# Designing a minibinder for a DUF2019 domain

The target was a DUF2019 domain-containing protein from Pseudobutyrivibrio.

Target sequence: MTKIKSIEEIISIFSDFAEIKRDVFEGGDYKKLNRYEKKLVKIFKSFEENEEYGYYCIDELLNSHDIVILNKVATYCLALNYRVDDAENILRNIRDSKECGMSSLEAKWSLESWKKNGKFVIYRI

Starting binder: DEEERYEQFYRYLNRLIQQGKEDGDYTALLQPLSFFSREEARKFLEEHDVDEEDIRKILERIQ

The structures here were modeled, so read every effect on binding as predicted rather than measured.

## The W109 surface and the Y30 patch

The first design, F35L+E60Q, was predicted to be tolerated, with no gain. In binder helix 2, L35 kept the phenylalanine's contacts with target W109 and S110 and traded E106 for F120, suggesting that an aliphatic side chain could also cover this surface. Binder position 60 only grazed target R124 either way. The starting binder remained the parent sequence, which was replaced only when a design improved on it.

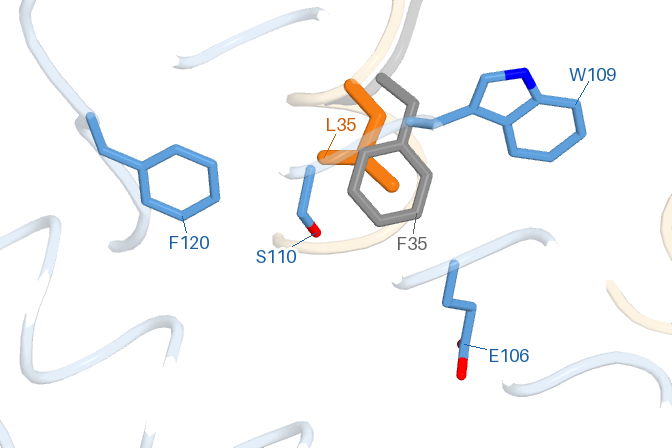
F35L beside target E106, W109, S110 and F120, with the old side chain gray, the new one orange and target residues blue. Dashes in these pictures mark polar contacts in a single prediction; the discussion ignores those that don't recur across predictions.

Y6G was expected to make little difference. The tyrosine in binder helix 1 had rested against target L105 and W109 and hydrogen-bonded to K108, whereas glycine made no lasting contact. Those interactions apparently added little on balance.

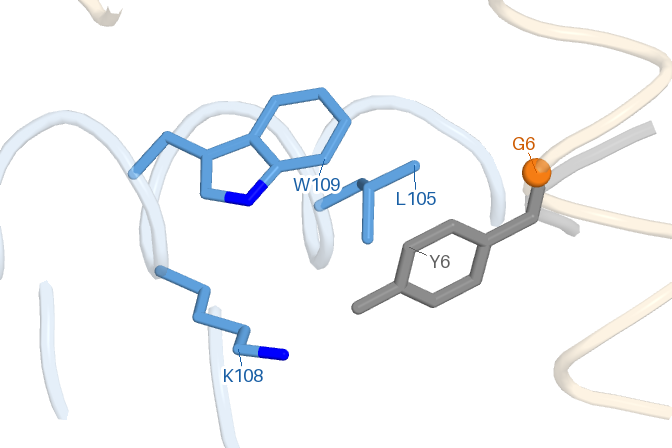
Y6G with target L105, K108 and W109.

Y12D+D25E was predicted to be damaging. Binder Y12 had packed against target V24, F25, Y30 and M102, but aspartate managed only a hydrogen bond to Y30. In the binder loop, E25 preserved the backbone hydrogen bond to target N34 and the salt bridge with K38. Replacing a ring with a charge on a hydrophobic patch was the likelier cost, although neither change was tested alone.

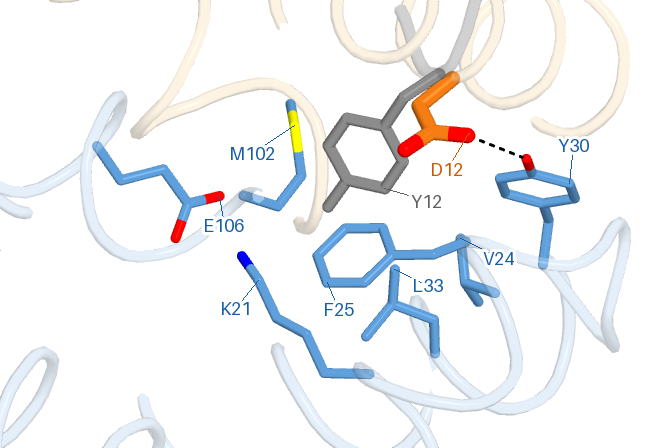
Y12D near target V24, F25, Y30 and M102.

L16Y+Q31S was expected to hurt badly. Binder L16 had touched target Y30, while binder Q31 had hydrogen-bonded to target K72 and leaned on I122. The variant could not be placed reliably on the target, so there were no new contacts to explain the loss.

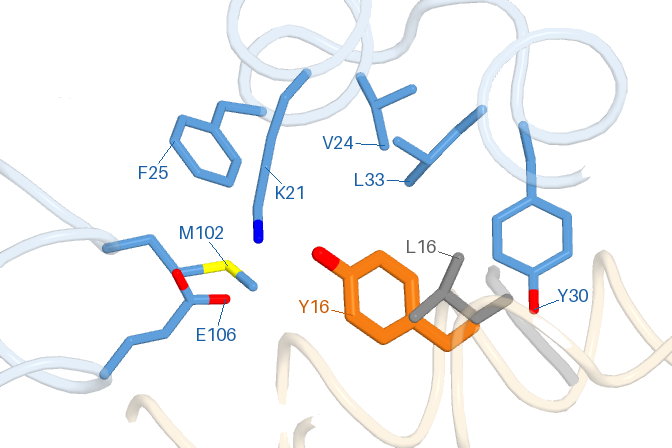
L16Y near target V24, F25, Y30 and L33.

For T27V+F35K, the prediction was severely damaging, again without a trustworthy binding arrangement. Binder T27 had lain against target E37 and K38. Lysine at binder position 35 may have been costly to bury beside target W109, but the valine could also have contributed.

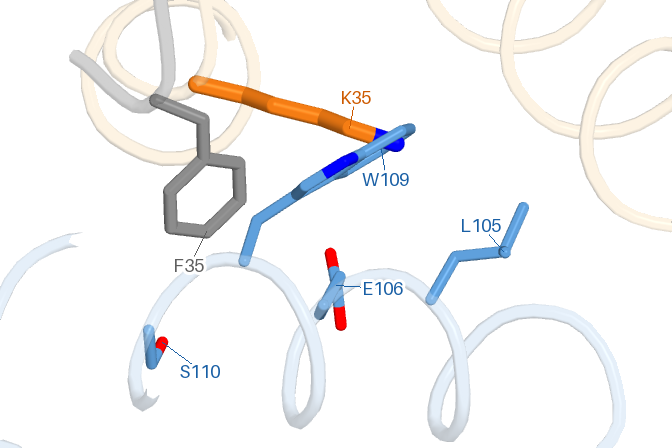
F35K laid onto the earlier design's pose, with target L105, E106, W109 and S110.

F35Y+R61K was predicted to be advantageous and became the parent sequence. Binder Y35 retained the ring's packing with target E106, W109 and S110 and added a hydrogen bond to E106. In binder helix 4, K61 kept the same backbone pairing with target R124. The added hydroxyl was a plausible source of the gain, but the credit belonged to the pair.

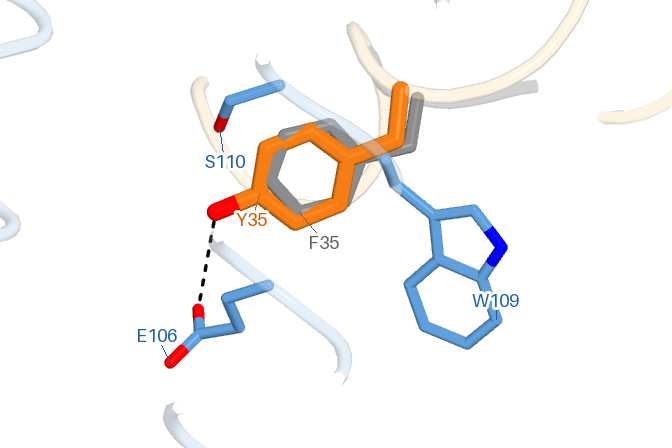
F35Y with target E106, W109 and S110.

## Along binder helix 1

Y6K+Q19M was expected to hurt. Binder K6 still touched target L105 but lost W109 and the hydrogen bond to K108. Binder M19 stayed on target Y30 while exchanging K31 for N34, and binder D23 lost its hydrogen bond to that asparagine. Since glycine had been tolerated at position 6, a positive charge near target K108 or the disturbance around N34 seemed a likelier cause than the missing ring.

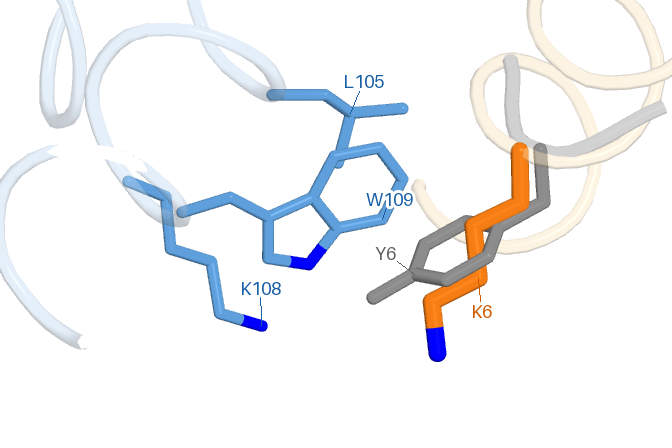
Y6K with target L105, K108 and W109.

R5N+L16Y was predicted to be strongly damaging. Binder N5 touched target L105 but gave up the arginine's contact with G101 and hydrogen bond to S104. Binder Y16 reached beyond target Y30 to V24 and L33, while binder D23 and A28 lost contacts with target N34 and E37, respectively. Both designs containing L16Y fared very poorly, hinting that its bulk disturbed the fit, though it was never isolated.

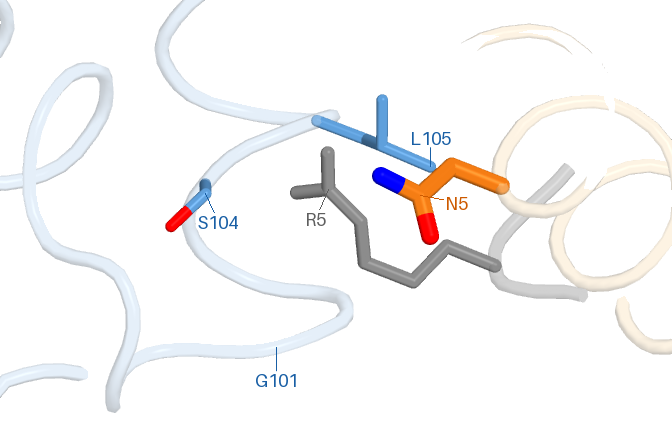
R5N with target G101, S104 and L105.

Y6Q came out as tolerated in the prediction. Glutamine kept the packing against target L105 and W109 without the hydrogen bond to K108, and binder E2 formed a salt bridge with that lysine. Once more, the tyrosine looked dispensable.

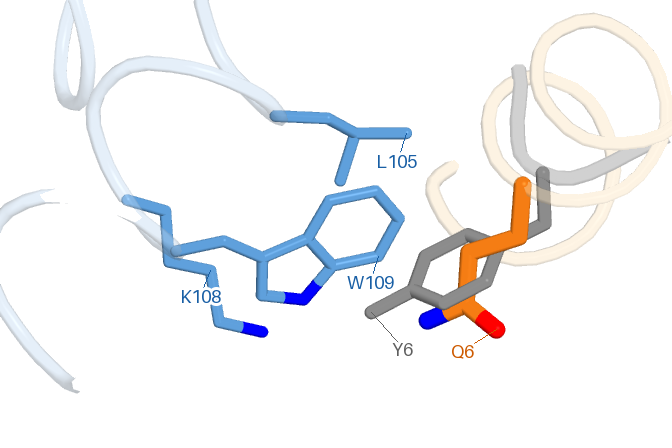
Y6Q with target L105, K108 and W109.

R5M was expected neither to help nor to hurt. Methionine lost the hydrogen bond to target S104 but kept G101 and added M102 and L105. The extra nonpolar contact may have offset the lost polar one.

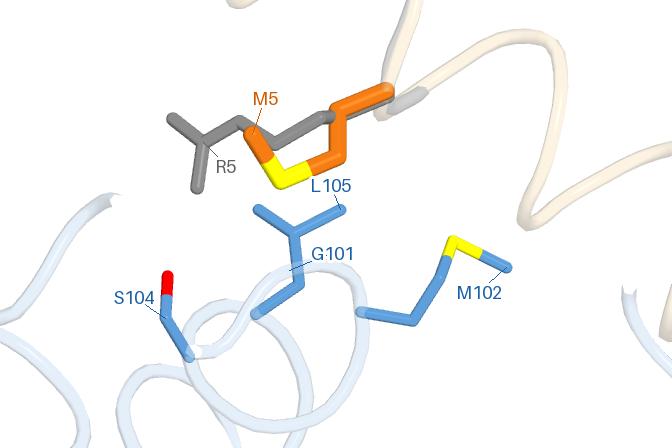
R5M with target G101, M102, S104 and L105.

The charge reversal D23K was predicted to be damaging. Binder D23 had formed a salt bridge with target K31 and a hydrogen bond to N34. Lysine lost both and put a positive charge beside target K31, which also lost contact with binder Q19. Turning attraction into repulsion was the natural explanation.

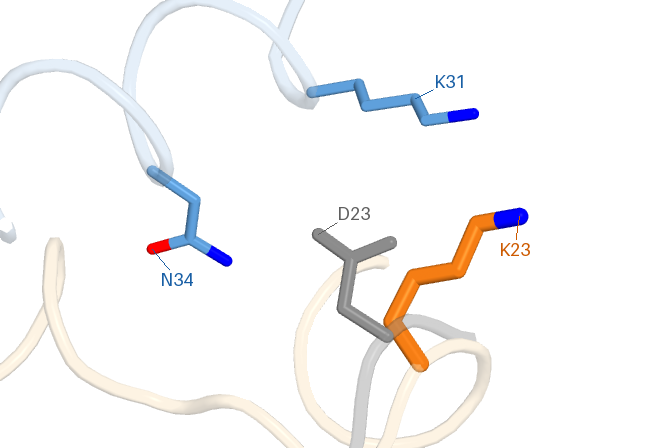
D23K with target K31 and N34.

F9W+Y12H was predicted to be tolerated, without benefit. Binder W9 kept the contacts with target M102, E106 and W109 and added L105. Binder H12 lost target V24 but stayed on F25 and Y30, hydrogen-bonding to the latter. Keeping rings at both positions may have preserved enough packing, even though binder Y35 lost its hydrogen bond to target E106.

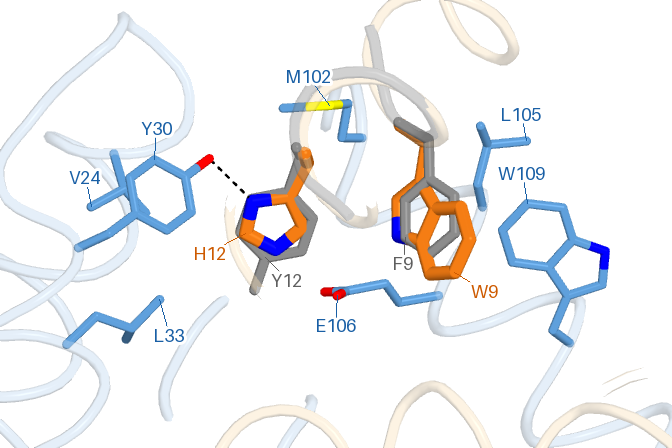
F9W+Y12H with target V24, Y30, M102, L105, E106 and W109.

Q19H was expected to help, and it joined the parent sequence. Histidine stayed against target Y30 and let go of K31. Nearby, binder R15 gained a hydrogen bond to the backbone of target F25, while other contacts came and went. An imidazole ring may have suited the target tyrosine better than a flexible amide, but the contacts gave no single clear cause.

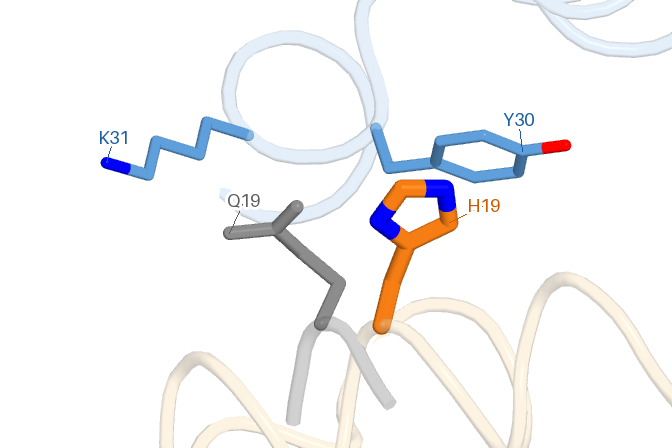
Q19H with target Y30 and K31.

## Around target E106, Y30 and Y123

F9Y was predicted to be damaging. Binder Y9 kept the packing with target M102, L105, E106 and W109 and hydrogen-bonded to E106, while binder Y35 lost its own bond to that glutamate. The same loss had been tolerated in F9W+Y12H, so it was unlikely to be the whole reason. The new hydroxyl may have cost more to accommodate than its hydrogen bond repaid.

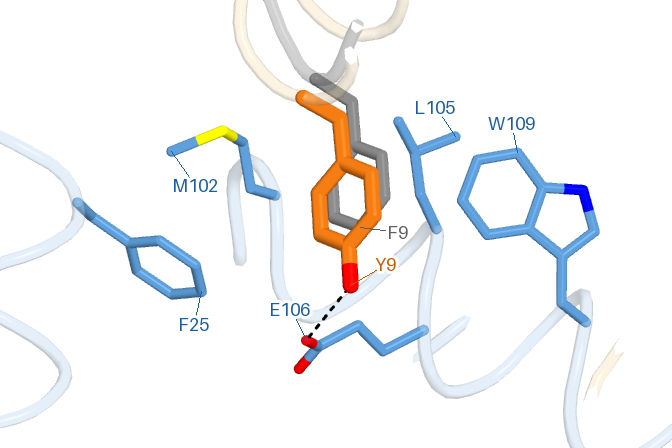
F9Y with target F25, M102, L105, E106 and W109.

Y12F+Y35H was expected to hurt severely. In the parent sequence, binder Y12 had covered target V24, F25 and M102, and binder Y35 had engaged target E106, W109 and S110. No dependable complex emerged for the variant, leaving the cause unresolved. Simply keeping both positions aromatic was not enough.

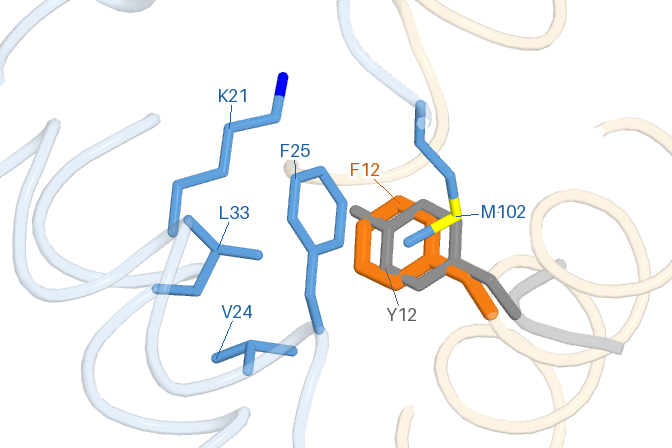
Y12F with target K21, V24, F25, L33 and M102.

With H19P+Q31A, the predicted effect was highly damaging. Binder P19 still touched target Y30, but proline lacks a backbone NH and could have distorted helix 1. Binder A31 lost the glutamine's packing against target Y123, merely brushing it along with K72 and I122. Either change could have been responsible, though both designs that shortened Q31 fell far behind.

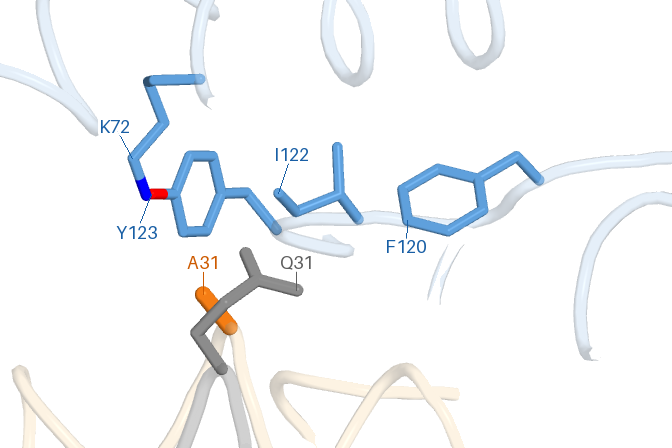
Q31A with target K72, F120, I122 and Y123.

## The K108 edge

Y6D+Q63E was predicted to be advantageous and was carried into the parent sequence. Binder D6 gave up target L105, kept W109 and replaced the hydrogen bond to K108 with a salt bridge. At the binder's C terminus, E63 just reached target R124, where glutamine had made no stable contact. Both changes put acids near basic target residues, with D6 making the more definite interaction.

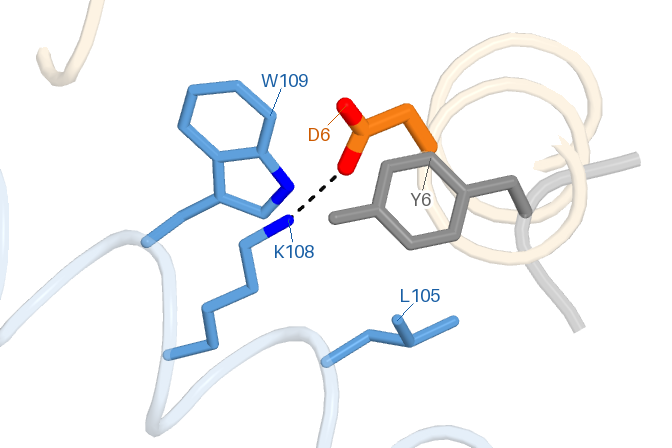
Y6D with target L105, K108 and W109.

D6Y+F9Y was expected to hurt greatly. Binder Y6 regained target L105 but had only a hydrogen bond to K108 in place of the salt bridge, and binder Y9 again hydrogen-bonded to target E106. F9Y had already been unfavorable alone, and losing the charge pair probably compounded it.

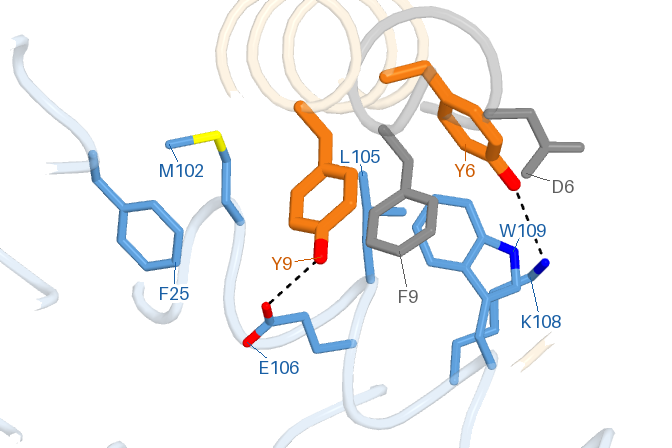
D6Y+F9Y with target F25, M102, L105, E106, K108 and W109.

On its own, D6Y was predicted to be damaging. Tyrosine lay against target L105 and W109, but the salt bridge to K108 was gone. Because binder E63 stayed in place, this design isolated the value of D6. Glycine, glutamine and tyrosine had performed similarly here, so the advantage most likely came from the negative charge.

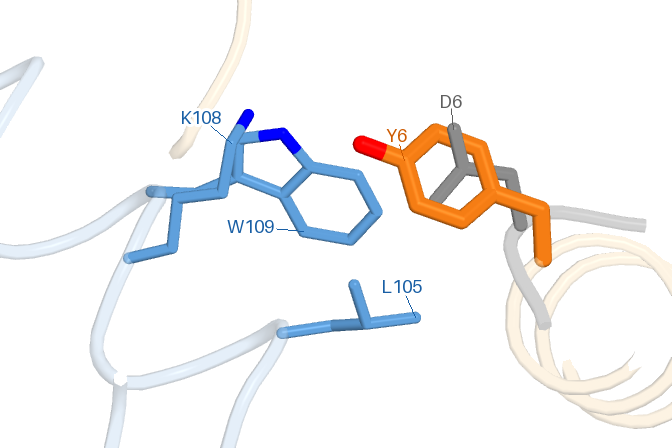
D6Y with the old binder laid onto the new pose, beside target L105, K108 and W109.

## What this target wants from a binder

The best design carried Y6D+Q19H+F35Y+R61K+Q63E. Together, these changes were predicted to be strongly advantageous over the start, and the interface was modeled with confidence.

Final binder: DEEERDEQFYRYLNRLIQHGKEDGDYTALLQPLSYFSREEARKFLEEHDVDEEDIRKILEKIE

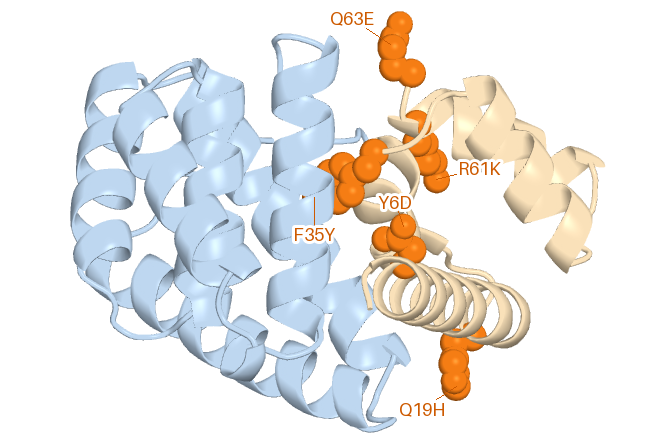
The whole final complex, with the target pale blue, the binder pale orange and side chains that differ from the start as orange spheres.

The predictions favored rings and nonpolar side chains on two target surfaces. Binder F9 and Y35 covered the region around target W109, although Y35 no longer showed its hydrogen bond to target E106 in the final model. Binder Y12 lay against target F25 and M102, with binder L16 and H19 on the neighboring target Y30.

Around that packing, they favored acids facing target lysines: binder D6 at target K108 and binder D23 near target K31. Binder D25 also paired with target K38, though its charge was never removed. Binder Q31 met the target's F120 to Y123 loop, and binder E60 and K61 held target R124 through backbone hydrogen bonds. Binder position 5 accepted methionine as well as arginine.

The clearest things to avoid in the binder were lysine at 23, tyrosine at 9 and trading the aspartate at 6 back to tyrosine. Evidence from paired changes alone also argued against aspartate at 12, tyrosine at 16, proline at 19, small residues at 31, and lysine or histidine at 35. Extra contacts did not by themselves improve predicted binding, whereas matching the target's charges while preserving the packing was generally favored.